# Substitutions in an antibody Fv against an archaeal CRM domain

The target is an archaeal CRM domain-containing protein, possibly just one domain of it: MIKRYGTDSALEPTLHIGKAGIEGVVEELKIQLKSRKLVKVRFLRTSFIEGDKKELMQKLADLSGSELVQTRGNTAVYSRKG

The starting binder is an antibody Fv: VH: QVQLQESGPGLVKPSETLSLTCTVSGFTESYYVDHWVRQAPGKGLEWLGVISQSGITRYNTPFTSRLTISVDTSKNQFSLKLSSVTAADTAVYYCARVDDDDFYHWGQGTLVTVSS VL: EIVLTQSPDFQSVTPKEKVTITCRASQSIDDALHWYQQKPDQSPKLLIKHADELVSGIPSRFSGSGSGTDFTLTINSLEAEDAATYYCQQDDIFPYTFGQGTKLEIK

Folding the sequences together gives this model.
């Protein structure tokens, strides 16, 4: 619910969510979060044609065990929990 | 430079089908979605619909029964068909391609007149 | 559907003045609000994306602000070439929608 800006303005997306949905990237997000505090994910607009953007972004956090800490446009930043 | 160009007949008779094609050149990114937008003379912009590279579509509600958007990715083209047209469908029709950074690349627009 | 209401519909402005155009969404669209300039017989030109992100090549006198339901386009020192119609557009929730437009004239 709460959005945060500023601290990740230089962060580049390292993952993209395509038409296959979030299932294809959950494990890769988990892997990247082991070595990075924050990972920015770009959701392709195809992902939103069939579903709700906010629900998809939160679902990725839930499935990966991460925290959704920022959204901007079609991007979301995920943080390791704890 | 990215260029989008609308092509198709500029005059369509009432009750017939309006058909346009957008040809895209100079676009080098892997991911995008494609839109059609129209503007009646002296009026504002009206979004018609979107198509993904795999052919998944969404249409604006008033057009769901009359509008078909299709894609031919091998030719870097996407198309619009609007059936059963009336004078109310007279407009400048724009195609647009949106990249994965939400930049909208617009065509020049083509006027389609619906008249007997 | 999300209704975008712009204000004012029309404004006649002297060069060098500051111009403010507002766009109000009927429900929250977060930052999925873009601003366009359209001159007669031309396609829309993207100025601002994501409410406040100036597009490369657009003069710095243009700026955008806002989030949620209330958005503003500002032209800090109006130039004669800025005479045009300005539209806001949302792409958060289908169907995508545009504001009704704001026509700027130079006086």
């Amino acid at each position: 619910m709460i959005k945060r800006y500023g601290t990740d303005s230089a962060l580049e997306p390292t993952l993209h969510i395509g038409k296959a949905g979030i299932e294809g990237v959950v494990e890769e997000l988990k892997i990247q979060l082991k070595s990075r505090k924050l990972v920015k994910v770009r959701f392709l607009r195809t992902s939103f044609i069939e579903g709700d953007k906010k629900e998809l972004m939160q679902k990725l956090a839930d499935l990966s065990g991460s925290e959704l800490v920022q959204t901007r446009g079609n991007t979301a930043v995920y943080s390791r929990k704890g | 430079q990215v260029q989008l160009q609308e092509s198709g007949p500029g005059l369509v008779k009432p009750s017939e089908t309006l058909s346009l094609t957008c040809t895209v050149s100079g676009f080098t990114e892997s991911y995008y979605v494609d839109h059609w937008v129209r503007q009646a003379p002296g009026k504002g912009l009206e979004w018609l619909g979107v198509i993904s590279q795999s052919g998944i579509t969404r249409y604006n509600t008033p057009f769901t029964s009359r509008l078909t958007i299709s894609v031919d990715t091998s030719k870097n083209q996407f198309s619009l068909k609007l059936s059963s047209v009336t004078a109310a469908d007279t407009a400048v029709y724009y195609c647009a391609r949106v990249d994965d950074d939400d930049f909208y690349h617009w065509g020049q627009g083509t006027l389609v007149t619906v008249s007997s | 559907e999300i209704v975008l209401t712009q204000s004012p519909d029309f404004q006649s402005v002297t060069p060098k003045e500051k111009v403010t155009i507002t766009c109000r969404a009927s429900q929250s669209i977060d930052d999925a609000l873009h601003w366009y300039q359209q001159k007669p017989d031309q396609s829309p030109k993207l100025l601002i994306k994501h409410a406040d992100e100036l597009v490369s090549g657009i003069p710095s006198r243009f700026s955008g602000s806002g989030s949620g339901t209330d958005f503003t386009l500002t032209i800090n020192s109006l130039e004669a070439e800025d005479a045009a119609t300005y539209y806001c557009q949302q792409d958060d929730i289908f169907p995508y929608t545009f504001g009704q437009g704001t026509k700027l004239e130079i006086k």

Heavy- and light-chain residues carry the prefixes H: and L:, and target residues carry none. Numbering runs sequentially along each chain, not by an antibody scheme. Every structure here is modelled, and every outcome is a prediction drawn from those models, not a measurement.

The site is rich in positive charge. Arg42, Arg45, Lys53, Lys54 and Arg72 meet carboxylates from CDR-H3 and the light-chain loops. Leu44, Thr46 and Ile49 offer an uncharged surface, covered mainly by CDR-H1 and CDR-H2. The starting design is the first incumbent, the best design so far, on which a trial is built and against which it is judged.

## Trial 1

H:Asp102 to Leu replaces a CDR-H3 carboxylate that forms a salt bridge with Arg45 and a hydrogen bond with Asn74. Predicted affinity decreases, and the incumbent stays. The variant cannot be placed reliably, but leucine can make neither interaction, which probably accounts for the loss.

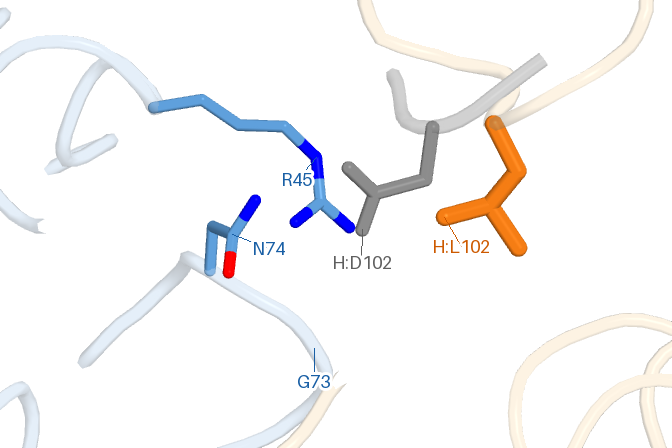
H:Asp102 to Leu near Arg45 and Asn74, overlaid on the earlier pose, with the old side chain gray, the new one orange and target residues blue. Throughout, dashed lines are the polar contacts of just the one model drawn; the text goes by what most predictions agree on, which may be fewer bonds.

## Trial 2

H:Val33 to Asn changes a CDR-H1 residue lying against Arg45, and H:Asp100 to Trp changes a CDR-H3 residue whose backbone bonds to Arg42. The result is a large decrease in predicted affinity, and both are dropped. No trustworthy pose emerges. Added polarity at a packing position or crowding by the indole could be responsible.

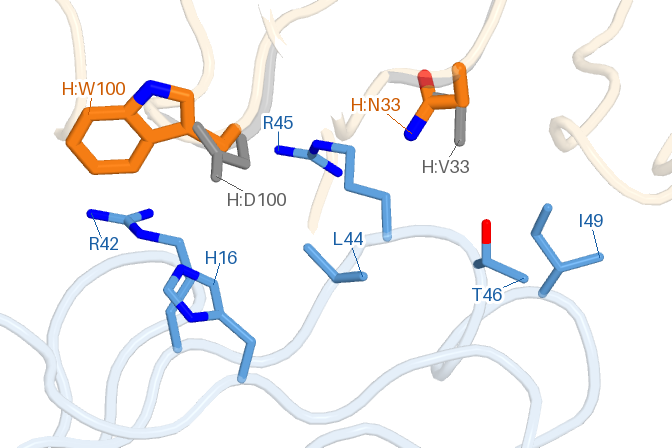
H:Val33 to Asn and H:Asp100 to Trp, overlaid on the earlier pose near Arg42, Leu44 and Arg45.

## Trial 3

In CDR-L1, L:Asp30 to Trp replaces a salt-bridge partner of Lys54. Predicted affinity is about unchanged, so the aspartate stays. The indole rests against Ile2, Lys54 and Thr71. The backbones of L:Ser28 and L:His50 gain hydrogen bonds to the target, while L:Asp92 loses its bridge to Lys53. The new contacts seem to offset the lost charge pairing.

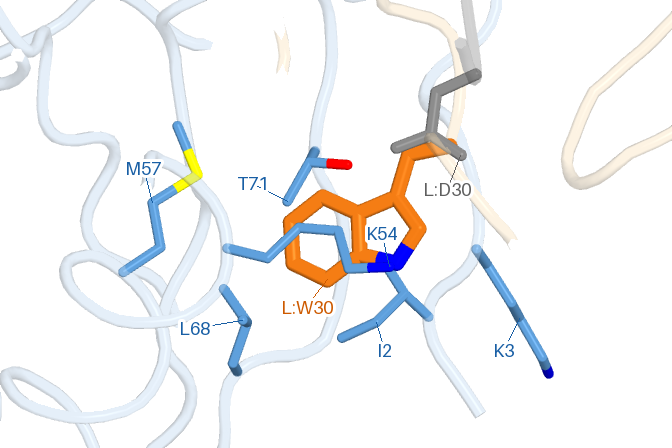
L:Asp30 to Trp with Ile2, Lys54 and Thr71.

## Trial 4

H:Asp102 to Leu, at the Arg45 and Asn74 contact, now comes with L:Glu53 to Trp, at a CDR-L2 salt bridge to Arg72. Predicted affinity decreases, and neither is kept. The binding geometry is uncertain, and since the leucine is unfavorable alone, this says little about the tryptophan.

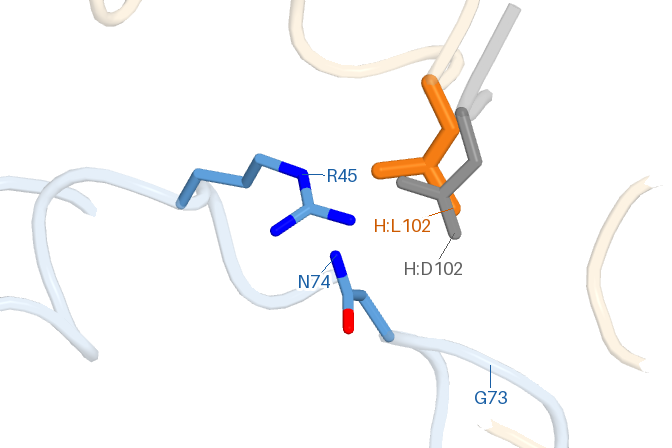
H:Asp102 to Leu beside Arg45, Gly73 and Asn74.

## Trial 5

H:Tyr31 to Glu replaces a CDR-H1 ring lying on Leu44, and L:Ala32 to Asn extends a CDR-L1 residue that only grazes Lys53. Predicted affinity increases greatly, and this variant becomes the incumbent.

The glutamate still meets Leu44, adds packing against Gly18 and Lys19, and hydrogen-bonds to Thr46 and the Lys19 backbone. The asparagine lies against Lys53 and hydrogen-bonds to it. Lys53 also switches its salt bridge from L:Asp92 to L:Asp91, and L:Tyr96 loses its bond to Arg45. Both new side chains appear to satisfy polar groups on the target, though this trial cannot divide the credit.

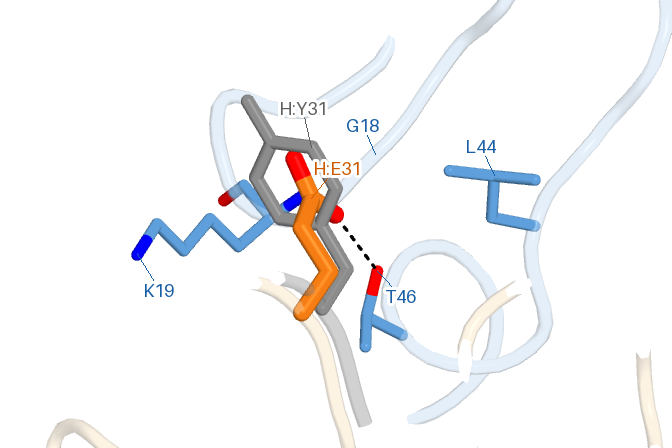
H:Tyr31 to Glu among Gly18, Lys19, Leu44 and Thr46, with the old binder overlaid on the new pose.

## Trial 6

H:Glu31 to Val changes the residue that now spans Gly18, Lys19, Leu44 and Thr46. A decrease in predicted affinity follows, and the glutamate is retained. Valine contacts Leu44 and Thr46 but makes no hydrogen bonds and misses Gly18 and Lys19. This suggests that the glutamate's reach and polar tip matter in their own right.

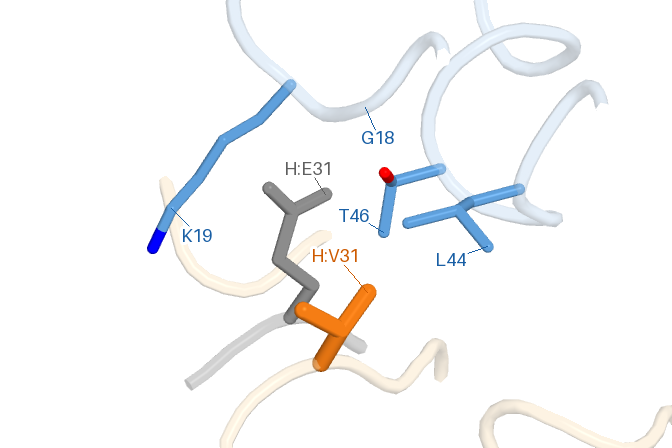
H:Glu31 to Val with Gly18, Lys19, Leu44 and Thr46.

## Trial 7

L:Asp91 to Gln puts an amide where a CDR-L3 carboxylate bridges both Arg45 and Lys53. Predicted affinity decreases, leaving the incumbent in place. Glutamine hydrogen-bonds to Arg45, but the salt bridges go, as does the packing of L:Asn32 against Lys53. Lost charge is a likely cause, and the extra length may contribute.

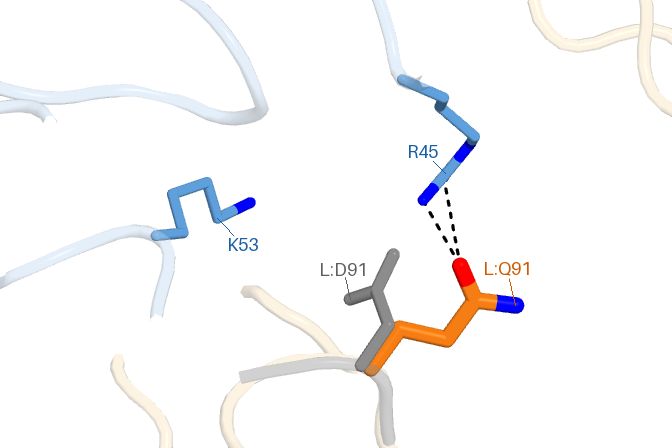
L:Asp91 to Gln beside Arg45 and Lys53.

## Trial 8

H:Arg58 to Phe replaces a CDR-H2 hydrogen-bond donor to the Ile49 backbone, and L:Asp92 to Arg reverses a CDR-L3 charge paired with Lys54. Predicted affinity decreases sharply, and the pair is discarded. The model gives no dependable placement. Repulsion between the new arginine and the target's lysines is plausible, but so is a cost from losing the bond to Ile49.

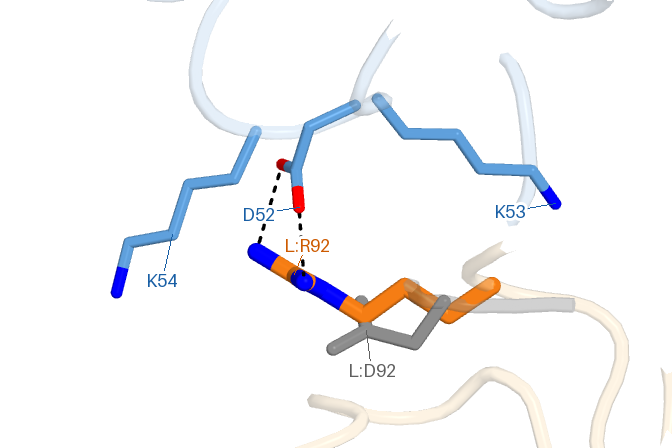
L:Asp92 to Arg near Asp52, Lys53 and Lys54.

## Trial 9

L:Phe94 to Tyr adds a hydroxyl to the CDR-L3 ring that sits against Ile49. Predicted affinity increases, making this the incumbent. The ring now lies against Phe48 and Gly51, the side chain hydrogen-bonds to the Phe48 backbone, and its own backbone bonds to Asp52. Nearby, L:Asp92 trades its Lys54 salt bridge for a main-chain bond with Lys53. The hydroxyl probably anchors the ring while preserving aromatic packing.

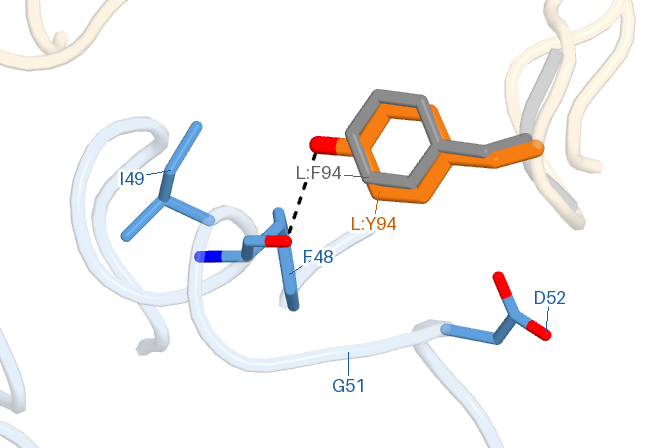
L:Phe94 to Tyr with Phe48, Ile49, Gly51 and Asp52.

## Trial 10

H:Val50 to Trp enlarges a CDR-H2 residue at the edge of Ile49. With it, L:His50 to Thr changes a CDR-L2 residue that covers Gly73 and bonds through its backbone to Arg72. There is a large decrease in predicted affinity, and neither goes forward. Tryptophan contacts Ile49 and threonine contacts Arg72, but the histidine's interactions vanish, along with backbone bonds from H:Ser30 to Lys19 and L:Asp92 to Lys53. Such scattered losses suggest a shift in the Fv's seating, which either substitution could cause.

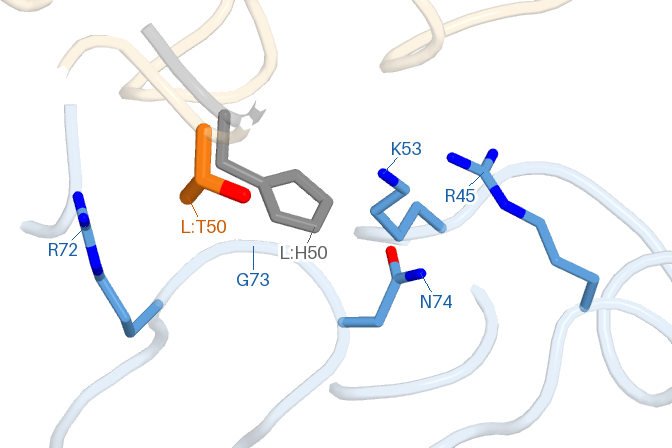
L:His50 to Thr near Arg72, Gly73 and Asn74.

## Trial 11

H:Ile56 to Ala trims a CDR-H2 side chain resting on Ile49. Predicted affinity holds about level, and isoleucine stays. Alanine still reaches Ile49, and L:Asp92 regains its bridge to Lys54. The additional bulk of isoleucine apparently contributes little.

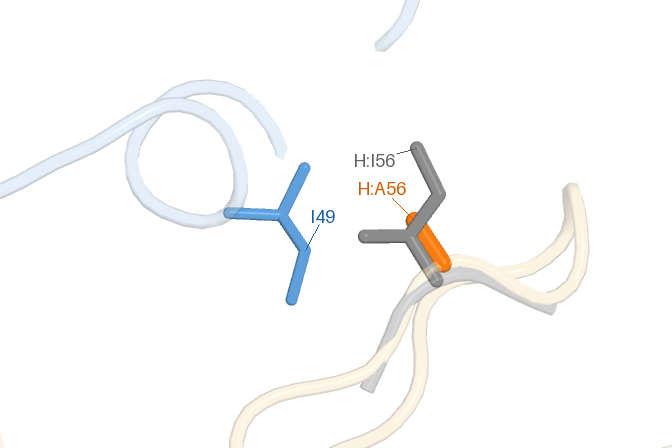
H:Ile56 to Ala beside Ile49.

## Trial 12

H:Asp102 to Phe replaces the partner of Arg45 and Asn74, while L:Asp91 to Glu lengthens the acid bridging Arg45 and Lys53. Together they decrease predicted affinity, so the incumbent stands. Phenylalanine scarcely reaches Arg45, and glutamate bridges Arg45 but not Lys53. Either loss may matter, and conserving a charge evidently need not conserve its partners.

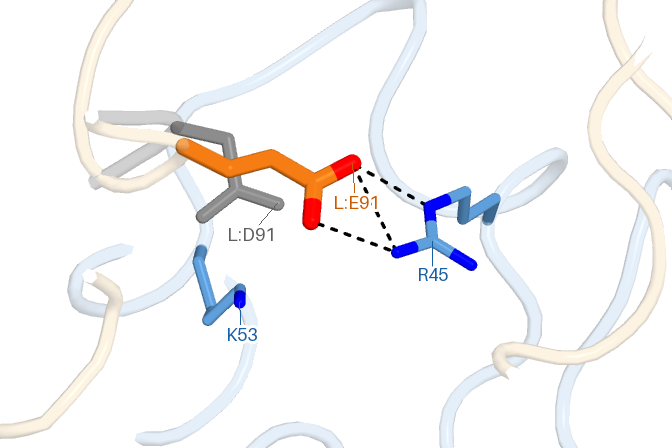
L:Asp91 to Glu with Arg45 and Lys53.

## Trial 13

H:Ile56 to Val shortens a side chain touching Ile49. It accompanies L:Asp31 to Ser, at a CDR-L1 position that contacts Ile2, bridges Arg72 and bonds to the Gly73 backbone. Predicted affinity decreases steeply, and both are rejected. Valine keeps the Ile49 contact, whereas serine only brushes Gly73. Since alanine is tolerated at H:56, the serine is the likelier cause, though it is not tested alone.

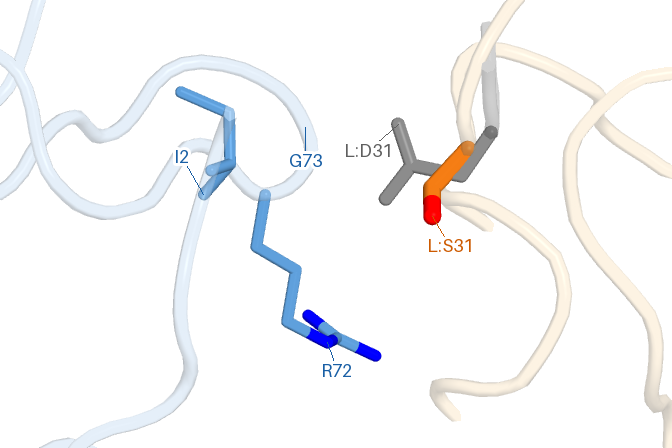
L:Asp31 to Ser near Ile2, Arg72 and Gly73.

## Trial 14

L:Asp31 to His changes the same partner of Ile2, Arg72 and Gly73, and L:Tyr94 to Trp enlarges the residue engaging Phe48, Gly51 and Asp52. Little changes in predicted affinity, and the incumbent remains. Histidine lies against Arg72 and hydrogen-bonds to it. Tryptophan keeps the bonds to Phe48 and Asp52 and also bonds to the Gly51 backbone, while L:His50 and L:Glu53 lose some contact with Arg72. Each may be an adequate replacement, or a gain at one position may mask a loss at the other.

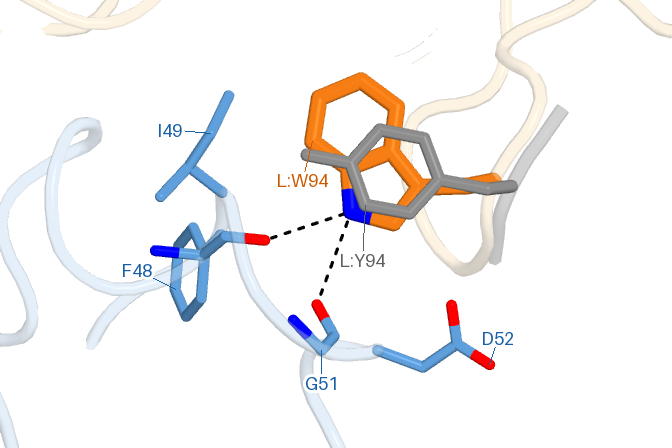
L:Tyr94 to Trp with Phe48, Gly51 and Asp52.

## Trial 15

L:Ser28 to Arg alters a CDR-L1 position with no consistent target contact. Predicted affinity stays much the same, and serine is kept. The arginine only skims Lys54, so it probably sits too far out for its charge to matter.

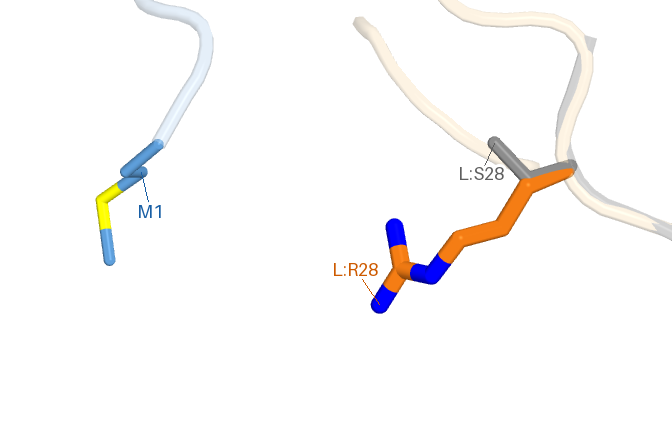
L:Ser28 to Arg, shown with Met1.

## Trial 16

H:Asp101 to Gly removes a CDR-H3 side chain that bridges Arg42 in the starting design but hardly meets it in the incumbent. L:Ser28 to Asn again changes a residue without a steady partner. The pair leaves predicted affinity essentially unchanged and is not adopted. Glycine is marginal to Arg42 and asparagine to Lys54, consistent with both positions being peripheral.

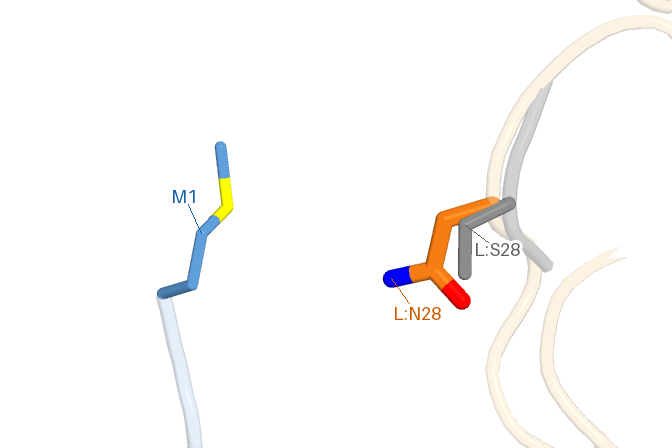
L:Ser28 to Asn, shown with Met1.

## Trial 17

H:Tyr104 to Glu changes a CDR-H3 residue with no persistent target contact, and L:Ile93 to Lys changes a CDR-L3 residue lying against Asp52. Predicted affinity increases, and both enter the incumbent. The glutamate forms a salt bridge with Arg45, while L:Asp91 gives up its own bridge to that arginine and H:Asp102 loses its bond to Asn74. The lysine still rests against Asp52, with no salt bridge modelled. A better-placed partner for Arg45 could explain the gain, as could positive charge near Asp52, but neither is isolated.

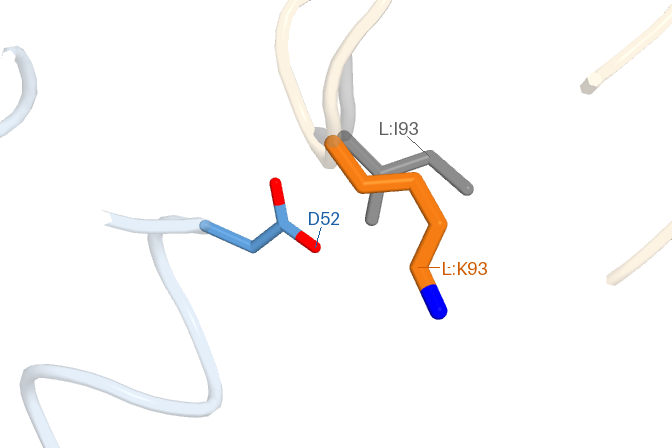
L:Ile93 to Lys beside Asp52.

## Trial 18

H:Ile56 to Leu reshapes a side chain on Ile49, and H:Asp99 to Glu lengthens a CDR-H3 acid at the fringe of Arg45. No appreciable change in predicted affinity results, so neither is retained. Leucine keeps the Ile49 contact and glutamate remains marginal to Arg45, as one might expect of conservative substitutions.

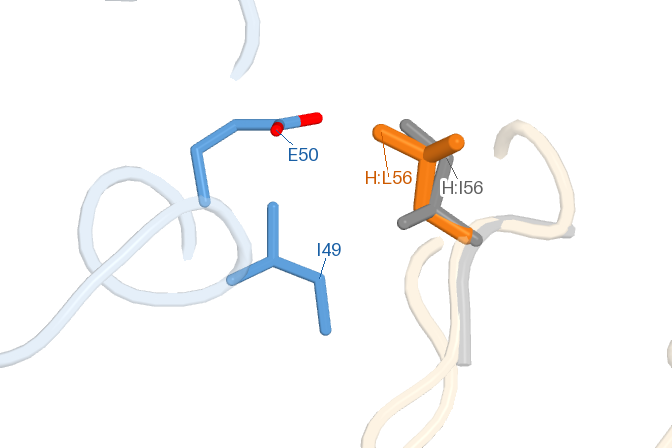
H:Ile56 to Leu near Ile49 and Glu50.

## The final design and what the target favors

The best design is the incumbent from trial 17: VH: QVQLQESGPGLVKPSETLSLTCTVSGFTESEYVDHWVRQAPGKGLEWLGVISQSGITRYNTPFTSRLTISVDTSKNQFSLKLSSVTAADTAVYYCARVDDDDFEHWGQGTLVTVSS VL: EIVLTQSPDFQSVTPKEKVTITCRASQSIDDNLHWYQQKPDQSPKLLIKHADELVSGIPSRFSGSGSGTDFTLTINSLEAEDAATYYCQQDDKYPYTFGQGTKLEIK

It carries H:Tyr31 to Glu, H:Tyr104 to Glu, L:Ala32 to Asn, L:Ile93 to Lys and L:Phe94 to Tyr. Its predicted affinity is far above that of the start, and its interface is modelled with confidence.

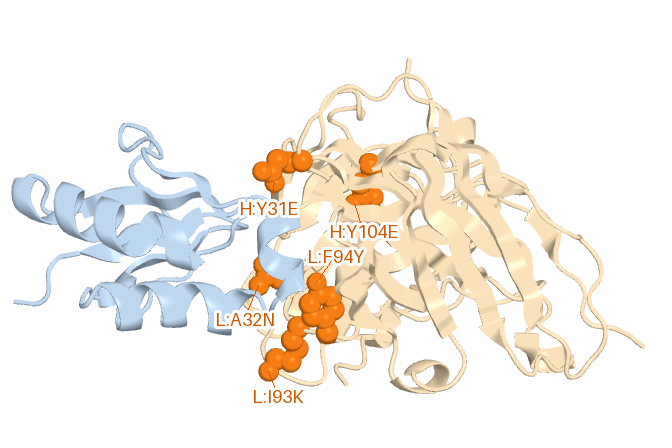
The final complex, with the target pale blue, the binder pale orange and the side chains that differ from the start as orange spheres.

The predictions favor a binder that meets this basic surface with well-placed acids: H:Glu104 at Arg45, L:Asp91 at Lys53, and L:Asp31, L:Asp52 and L:Glu53 around Arg72. L:Asn32 adds a neutral hydrogen-bond partner for Lys53. Charge is not required everywhere, since tryptophan serves about as well as L:Asp30 at Lys54.

They also favor side chains that both pack and hydrogen-bond to the target's backbone. That means a long polar residue such as glutamate at H:31, reaching Lys19, and an aromatic donor such as tyrosine at L:94, reaching Phe48. Modest hydrophobic contact with Ile49 suffices at H:56, and L:28 tolerates varied polar residues.

The predictions argue against leucine at H:102, although the aspartate's early contacts fade in the final model, and against valine at H:31 or glutamine at L:91. The largest predicted losses come from paired substitutions, so the remaining cautions are less certain: avoid positive charge facing Lys54 at L:92, a side chain too short to engage Arg72 at L:31, tryptophan at H:50 or H:100, and giving up the contacts of H:Val33, H:Arg58 or L:His50.